# A minibinder for a viral glycosyltransferase

The binder covers a helical stretch and neighbouring loops on a glycosyltransferase from a viral metagenome, a surface mixing hydrophobic, polar and charged groups. All structures and binding effects described here are computational predictions, not measurements.

Target sequence: MKIVINSNDKGNVALNHLLESMKSCEEYNEYEIIIVIGGYYANTDCYDISQHENITYIKCNFNNLDLTGLTTLMELYSHDVDAYYVYLHDTCKVGKKFYKKIKSIDLTNVSSIRINKIFSMNIGIYSQKIINSFQTDLSIKNTDESKMMLLKTQSVCHEDIIFKNDVNNIILDNYDGWNYTGPTDYYNTGTMRIVEYYENLDLFKIKANWYWKDVWCLNV

Starting binder, with three helices: MTQKERDEYILRKAKGALAELKEYYREDKGMSDEEVLEKLQENVDAFAKPPGNEEIADELREFIQ

The two are predicted to dock like this:
């Protein structure tokens, strides 16, 4: 099993926090990490690949938002048909039990695994086989930043294509997956964030606080 | 997941995306409040088209005000 982190050229603060949490675990060096970084639109080559220790860095000349890493796995790793990936967004943070939790997952006959009841694909477990079967949807690339940003909200309706359509997906988590720890200035940016916790992976997701005025600043 | 549950999830994610876009247009692009609102409105208008949802788009129009 490999760990894939989906990031972009503006996500370095979040990515560094995620990597720090992963490096704090004993198992860190036991896993290959693939970091996919979208948003290098001026590159003439689609992918710019480098390697340092257990990390492969892949800079992409496009940004497909939640799907950037899946497009990359489909195009660059399609021959590794028996591979499985723990797919994380760069705004995640791992707890101390994360590696033990992922190691305990039975991958026998697994196509994909959702971490909660919703179909969001920014976090999940994917087989290379299921990724390859969505080639048509995943091969579309957003190579223009302004156009990608214009469609960012609409893309939410497309960013469930595997989990919505994989009839064999399983759910790792027993609840709706919106366990919530309250607002925090997680990145020390003056911007409050919402933190969700996924117990079955010992995984935290740091989200934009769109509820700031309605929920959190009046009660905290 | 029911269609109602999916609609609720889509709405929550779309609001999050709009909040991130507001930060992007203000901070990275240096836009005025009026210019940011125009850009967010363009985003919601694009959302209203398939695969999006016009009914959810109406809620997003209220949210960005």
């Amino acid at each position: 099993m490999k760990i894939v982190i989906n990031s972009n050229d503006k996500g370095n603060v979040a990515l560094n926090h995620l990597l720090e949490s992963m490096k704090s675990c004993e198992e860190y060096n036991e896993y290959e990490i693939i970091i996919v970084i979208g948003g290098y639109y001026a590159n003439t080559d689609c992918y710019d690949i480098s390697q340092h220790e257990n990390i492969t860095y892949i800079k992409c000349n496009f940004n497909n938002l939640d799907l950037t890493g899946l497009t990359t796995l489909m195009e660059l790793y399609s021959h590794d048909v028996d591979a499985y990936y723990v797919y994380l967004h760069d705004t995640c943070k791992v707890g101390k039990k994360f590696y033990k939790k992922i190691k305990s997952i039975d991958l026998t006959n697994v196509s994909s695994i959702r971490i909660n009841k919703i179909f969001s694909m920014n976090i999940g477990i994917y087989s290379q086989k299921i990724i390859n079967s969505f080639q048509t949807d995943l091969s579309i690339k957003n190579t223009d930043e302004s156009k990608m940003m214009l469609l960012k909200t609409q893309s939410v309706c497309h960013e469930d294509i595997i989990f919505k359509n994989d009839v064999n997906n399983i759910i790792l988590d027993n609840y709706d997956g919106w366990n919530y720890t309250g607002p925090t200035d997680y990145y020390n940016t003056g911007t409050m964030r919402i933190v969700e916790y996924y117990e079955n992976l010992d995984l935290f997701k740091i989200k934009a606080n769109w509820y700031w005025k309605d929920v959190w600043c009046l009660n905290v | 997941m029911t269609q109602k549950e999916r609609d609720e999830y889509i709405l929550r994610k779309a609001k999050g995306a709009l909040a991130e876009l507001k930060e992007y247009y203000r901070e990275d692009k240096g836009m005025s409040d009026e210019e940011v609102l125009e850009k967010l409105q363009e985003n919601v208008d694009a959302f209203a088209k398939p695969p999006g949802n016009e009914e959810i788009a109406d809620e997003l129009r209220e949210f960005i005000q």

Each design is made from, and compared with, the parent sequence, the best so far. Substitutions are always in the binder.

## p.Tyr25Trp + p.Ala46Leu + p.Ala48Leu

Q: What do larger hydrophobic residues in helices 1 and 2 do?

A: The modelled interaction gets much weaker. Ala46 had a backbone hydrogen bond to target Gln154, while Tyr25 and Ala48 contributed little contact. The variant has no reliable pose, leaving the cause open.

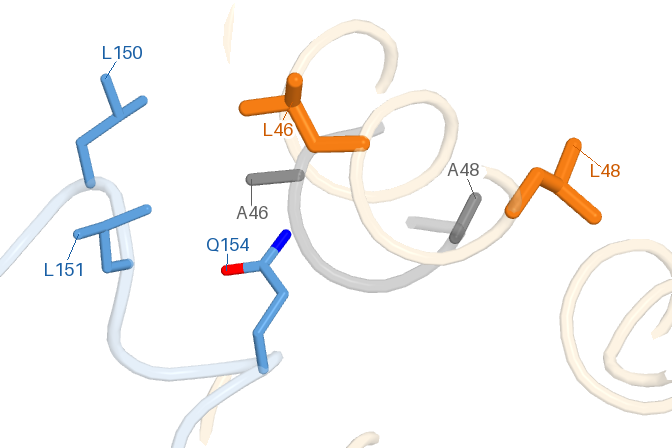
p.Ala46Leu + p.Ala48Leu near target Leu150, Leu151 and Gln154, with old side chains gray, new ones orange and target residues blue. In every panel, a dashed line is a polar contact in that particular model; a bond that most other predictions lack is treated as absent in the text.

## p.Leu21Phe + p.Glu23Asp + p.Tyr25Trp

Q: How does helix 1 take bigger rings and a shorter acid?

A: Predicted binding is far weaker, and the binder's placement uncertain. Phenylalanine may crowd target Met149 and Lys152, where Leu21 rested, and aspartate may fall short of Glu23's salt-bridge partner, target Arg193.

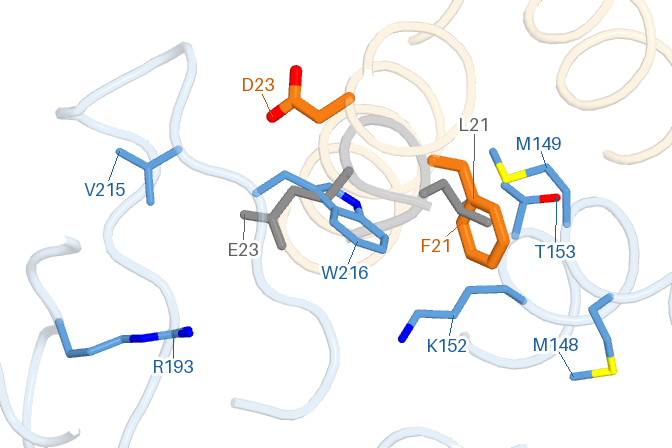
p.Leu21Phe + p.Glu23Asp near target Met149, Lys152 and Arg193.

## p.Gly16Trp + p.Asn43Ser

Q: What if helix 1 gains bulk while helix 2 loses some?

A: This design is predicted to bind more tightly and becomes the parent sequence. In a shifted pose, Trp16 reaches target Met192 and Lys207, which glycine did not. Ser43 keeps asparagine's hydrogen bonds to target Leu150's backbone and to Thr153, but loses the one to Met149. Either substitution could explain the gain.

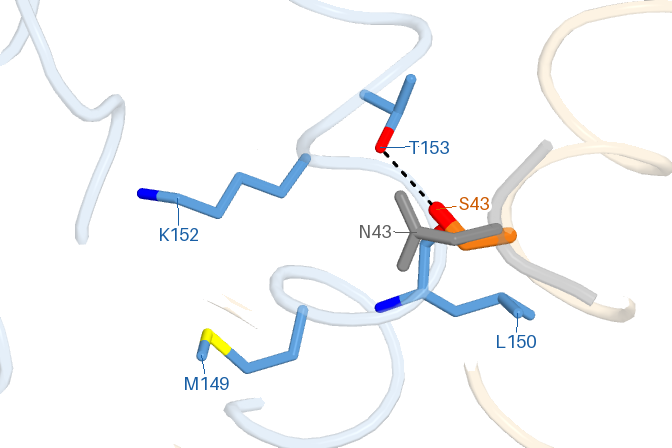
p.Asn43Ser beside target Met149, Leu150 and Thr153.

## p.Met1Phe + p.Ala14Ile + p.Trp16Tyr

Q: Can the N-terminus and helix 1 take different bulky residues?

A: The modelled interaction weakens sharply, with no dependable pose. Met1 lay against target Ile118 and Phe119. Ala14 only grazed target Thr153 and Val156, where branched isoleucine may not fit, and tyrosine may not reproduce Trp16's packing.

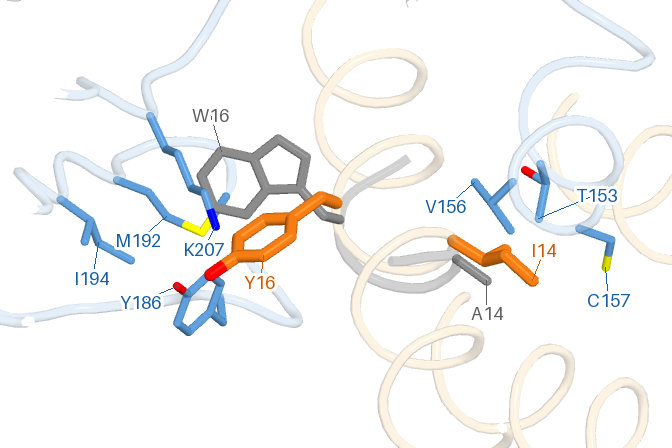
p.Trp16Tyr + p.Ala14Ile on the parent's pose, near target Thr153, Val156, Met192 and Lys207.

## p.Lys22Val + p.Asn53Gln + p.Phe63Met

Q: What follows from changing helix 1, a loop and helix 3?

A: The design is predicted to bind more weakly. The pose moves, and previously unengaged positions 22 and 63 meet target Val215 and Trp216 respectively. Position 53 still just brushes target Cys157. These contacts do not explain the decline.

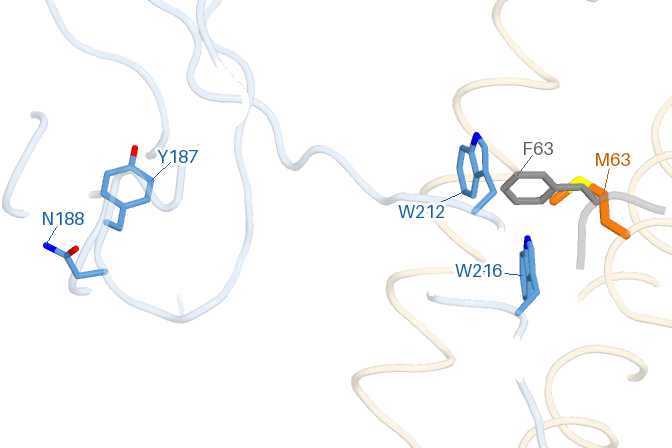
p.Phe63Met near target Trp212 and Trp216.

## p.Ile10Trp + p.Trp16Ala + p.Ser43Glu

Q: What about relocating helix 1's tryptophan and adding an acid to helix 2?

A: Much weaker binding is predicted, and no clear pose emerges. Tryptophan may overfill Ile10's place on target Val156 and Cys157. Alanine lacks Trp16's reach, and glutamate cannot donate serine's side-chain hydrogen bond.

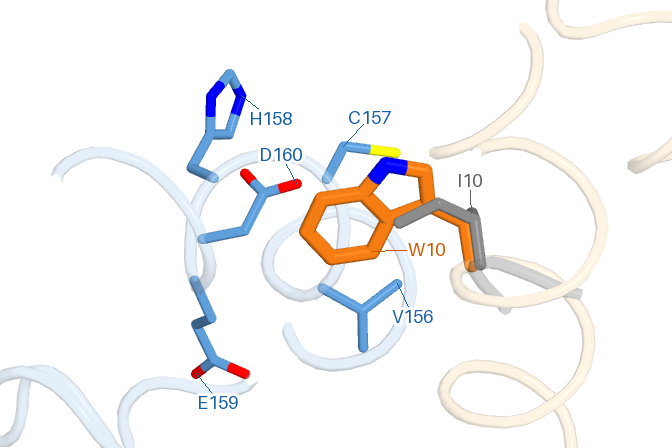
p.Ile10Trp on the parent's pose, beside target Val156 and Cys157.

## p.Glu42Val + p.Ser43Gly + p.Ala46Ser

Q: How does helix 2 respond to valine, glycine and serine?

A: The modelled interaction gets far weaker, leaving the pose unresolved. Glycine removes the hydroxyl that Ser43 offered target Leu150 and Thr153. All three replacements also favor helices less, which may unsettle this segment.

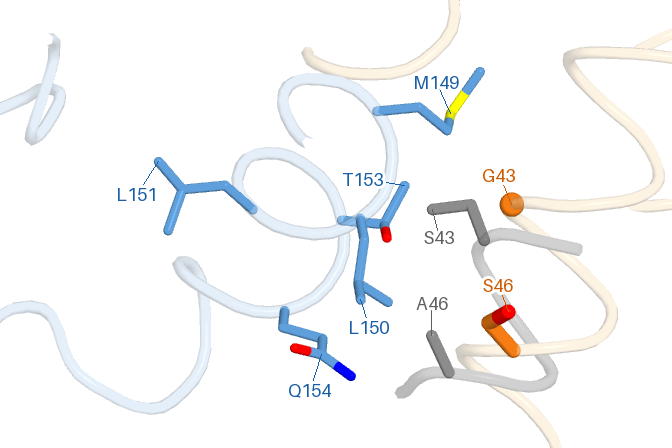
p.Ser43Gly + p.Ala46Ser near target Leu150, Thr153 and Gln154.

## p.Tyr9Thr + p.Lys13Ile + p.Phe63Thr

Q: Do β-branched residues suit helices 1 and 3?

A: This design is predicted to bind much more weakly and cannot be placed reliably. Isoleucine cannot replace Lys13's salt bridges to target Asp66 and Glu159. Threonine lacks the ring that Tyr9 laid on target Ile118 and Ser120.

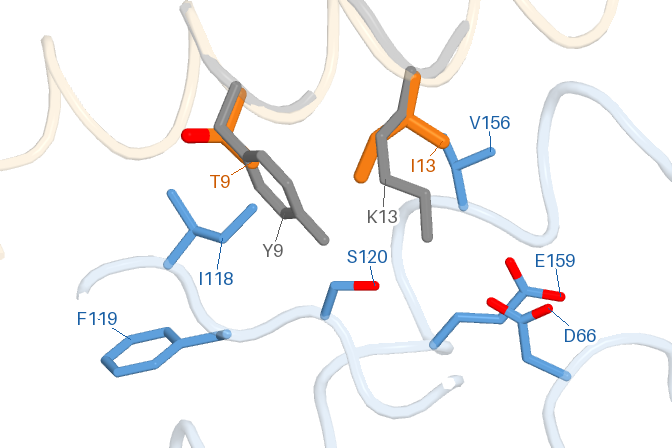
p.Lys13Ile + p.Tyr9Thr on the parent's pose, near target Asp66, Ile118, Ser120 and Glu159.

## p.Ile10Met + p.Leu21Ile + p.Glu27Leu

Q: What do two hydrophobic swaps and one less charge do in helix 1?

A: Predicted binding weakens greatly. Ile21 keeps leucine's partners and Leu27 gains target Tyr211, but Met10 loses target Cys157. Binder Arg6, Ser43 and Ala46 lose hydrogen bonds to target Cys157, Leu150 and Gln154 respectively, which may outweigh the added packing.

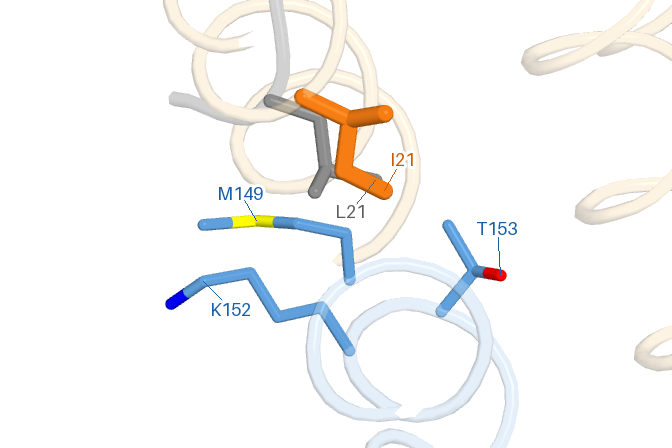
p.Leu21Ile beside target Met149, Lys152 and Thr153.

## p.Glu20Gln + p.Glu27Lys

Q: What happens when helix 1 becomes more positive?

A: The modelled interaction becomes much weaker, with no trustworthy pose. Glu20 formed a salt bridge with target Lys152, which neutral glutamine cannot do. Glu27 had no lasting contact, so position 20 is the likelier cause.

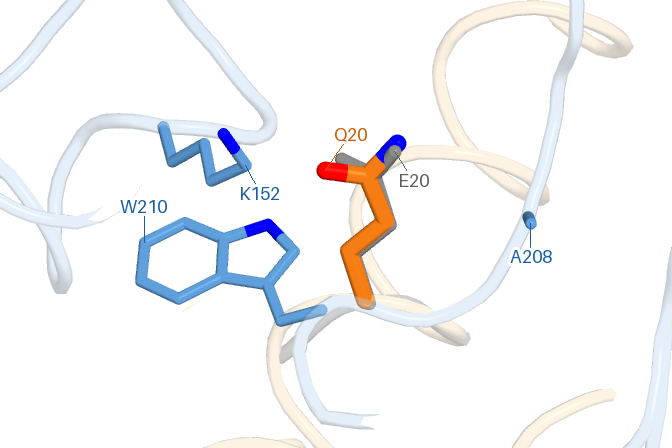
p.Glu20Gln on the parent's pose, near target Lys152 and Trp210.

## p.Leu18Pro + p.Lys22Glu

Q: How does helix 1 handle a proline and a charge reversal?

A: Far weaker binding is expected, and the pose is undefined. Leu18 rested on target Thr153, while Lys22 had no stable partner. Proline lacks a backbone NH and probably disrupts the helix.

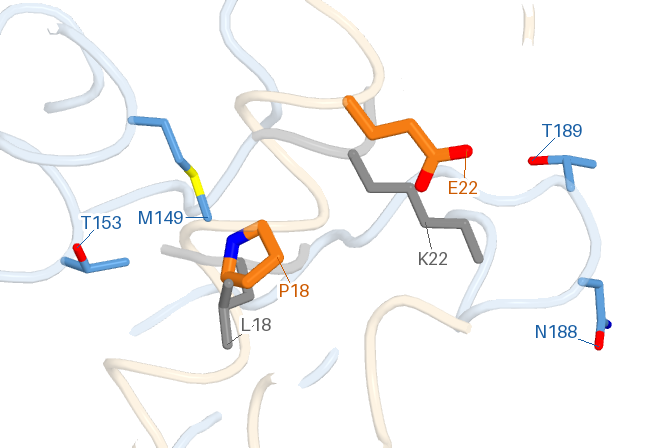
p.Leu18Pro + p.Lys22Glu near target Met149 and Thr153.

## p.Leu21Ser + p.Glu23Arg + p.Ala46Leu

Q: What comes of polar substitutions in helix 1 with leucine in helix 2?

A: The modelled interaction gets stronger, making this the parent sequence. Ser21 trades packing for a hydrogen bond to target Met149's backbone, while Arg23 loses glutamate's contact with target Tyr211. Leu46 keeps the backbone bond to target Gln154 and adds hydrophobic contact with Leu150 and Leu151. Leu46 also appeared in the first design, so its setting evidently matters.

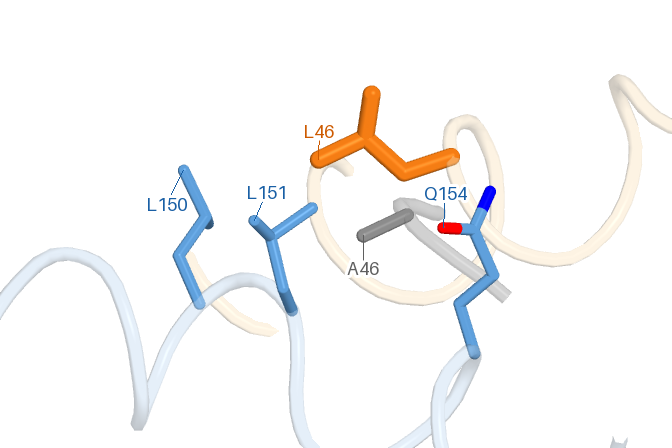
p.Ala46Leu beside target Leu150, Leu151 and Gln154.

## p.Arg6Leu + p.Arg12Tyr + p.Tyr24Thr

Q: What if helix 1's original arginines and a tyrosine are replaced?

A: The design is predicted to bind far more weakly, without a settled pose. Leucine cannot make Arg6's salt bridge to target Asp160 or its hydrogen bond to Cys157. Arg12's bond to target Tyr211 and Tyr24's packing on target Glu145 and Met149 are also at risk.

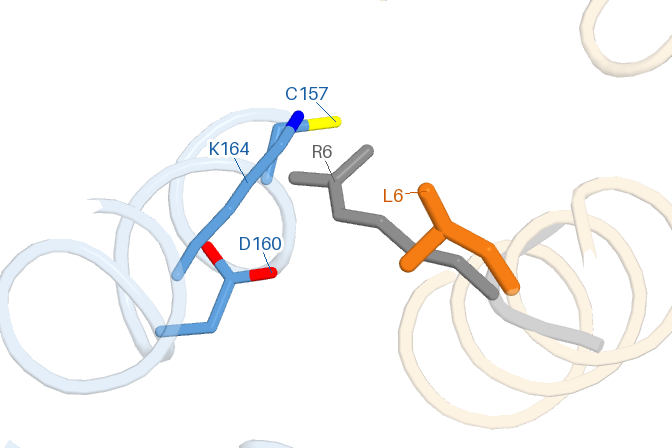
p.Arg6Leu on the parent's pose, near target Cys157, Asp160 and Lys164.

## p.Trp16Gly + p.Tyr25Trp + p.Lys39Met

Q: What about moving tryptophan along helix 1 and removing a charge from helix 2?

A: Tighter binding is predicted, and this becomes the parent sequence. Trp25 packs against target Leu150, which tyrosine only skimmed and Met39, like lysine, hardly reaches. Gly16 gives up tryptophan's packing, but binder Ala19 now meets target Trp210 and binder Tyr24 hydrogen-bonds to target Ser146. Trp16 is thus dispensable here, and Trp25, present in two much weaker predicted binders, seems to depend on context.

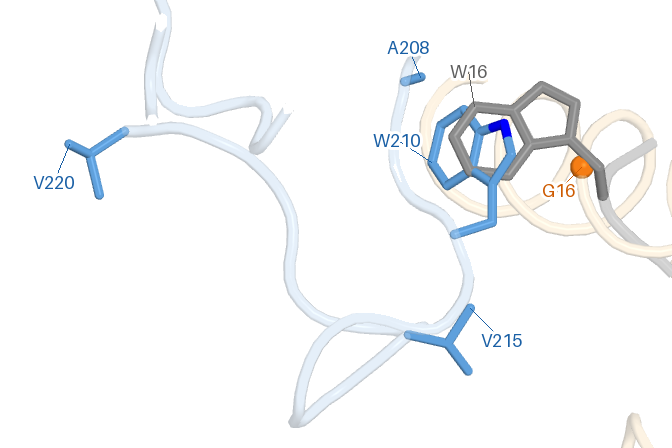
p.Trp16Gly near target Ala208 and Trp210.

## p.Tyr24Asp + p.Glu27Met + p.Glu42Asp

Q: How do aspartates and a methionine fare in helices 1 and 2?

A: The modelled interaction gets weaker. Asp24 loses tyrosine's packing on target Glu145 and Met149 and its bond to Ser146. The shorter Asp42 scarcely reaches target Leu150, and Met27 remains unengaged. A new salt bridge from binder Lys29 to target Glu145 apparently cannot compensate.

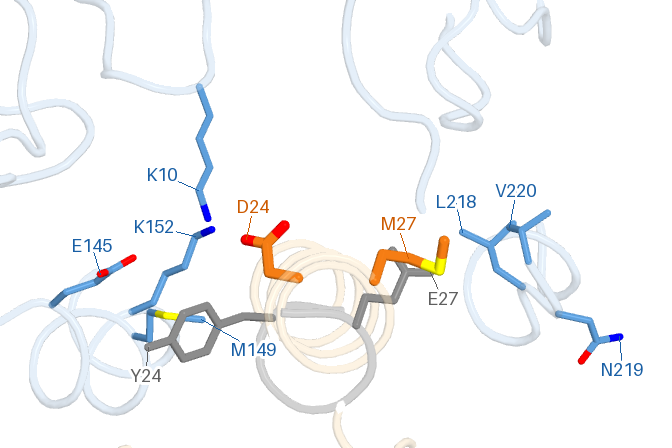
p.Tyr24Asp + p.Glu27Met near target Glu145, Met149 and Lys152.

## p.Met1Glu + p.Ile10Phe + p.Ala14Gly

Q: What do an N-terminal acid and resized helix 1 residues do?

A: Predicted binding is much weaker, with no convincing pose. Glutamate is a poor match for Met1's hydrophobic partners, target Ile118 and Phe119. Phenylalanine may fit target Val156 and Cys157 less well than isoleucine, and glycine may loosen the helix.

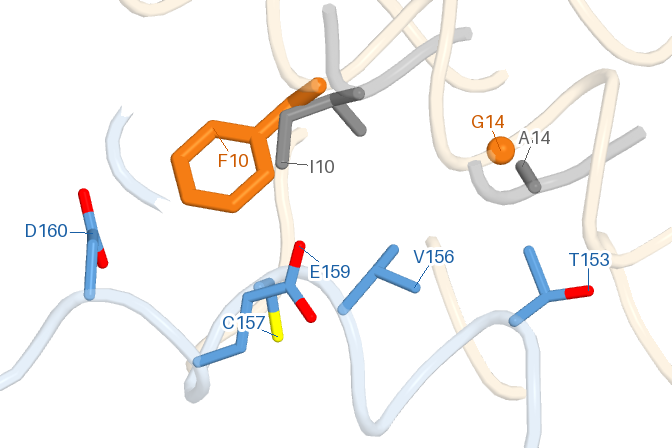
p.Ile10Phe + p.Ala14Gly near target Thr153, Val156 and Cys157.

## p.Gly16Met + p.Tyr24Asp + p.Phe63Val

Q: What if two aromatics in helices 1 and 3 shrink while glycine grows?

A: The modelled interaction gets far weaker. The pose shifts, and Met16 finds no lasting partner. Asp24 retains target Met149 but loses Glu145 and Ser146, while Val63 loses phenylalanine's contact with target Trp216. Both lost rings plausibly contribute.

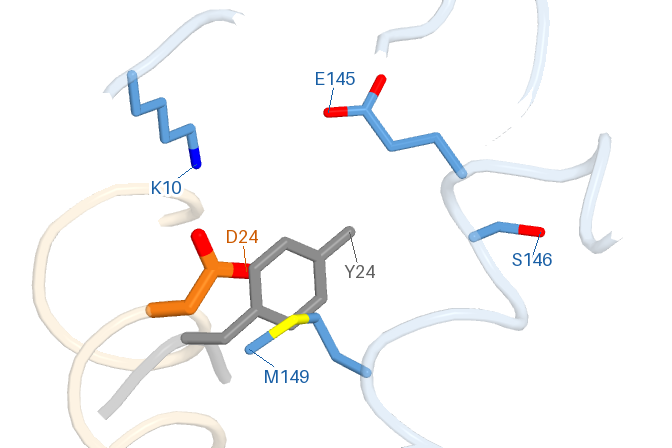
p.Tyr24Asp near target Glu145, Ser146 and Met149.

## What this target wants from a binder

The best design carries p.Leu21Ser + p.Glu23Arg + p.Tyr25Trp + p.Lys39Met + p.Asn43Ser + p.Ala46Leu. It has a confidently modelled interface and is predicted to bind far more tightly than the starting binder.

Final sequence: MTQKERDEYILRKAKGALAESKRYWREDKGMSDEEVLEMLQESVDLFAKPPGNEEIADELREFIQ

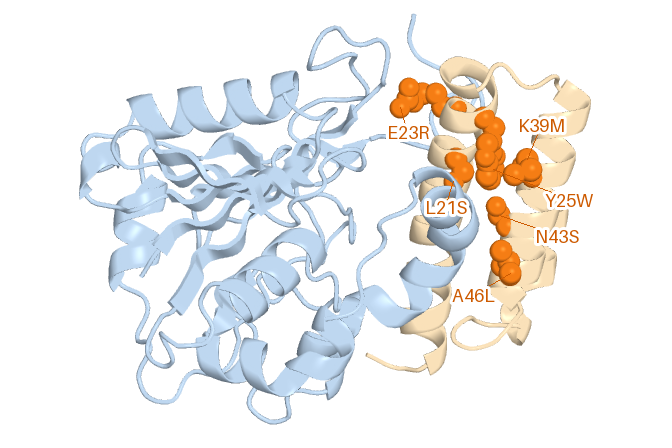
The final complex, with the target pale blue, the binder pale orange and side chains that differ from the start as orange spheres.

Substitutions came in groups, so individual preferences are inferences. The predictions favor complementary charges along helix 1: binder Arg6 for target Asp160, Lys13 for target Asp66 and Glu159, and Glu20 for target Lys152.

They also favor hydrophobic cover: binder Met1 and Tyr9 on target Ile118, Ile10 on target Val156 and Cys157, Tyr24 on target Met149, Trp25 and Leu46 on target Leu150, and Phe63 on target Trp216. Small hydrogen-bond donors at binder positions 21 and 43 suit the backbone of target Met149 and Leu150, while the binder's backbone at 46, 49 and 50 holds target Gln154.

The predictions argue against removing those charges, replacing Ile10 with methionine or an aromatic, shrinking Tyr24, or putting proline in helix 1. Added hydrophobic contact appears a poor trade when it costs the hydrogen bonds along the target's helix.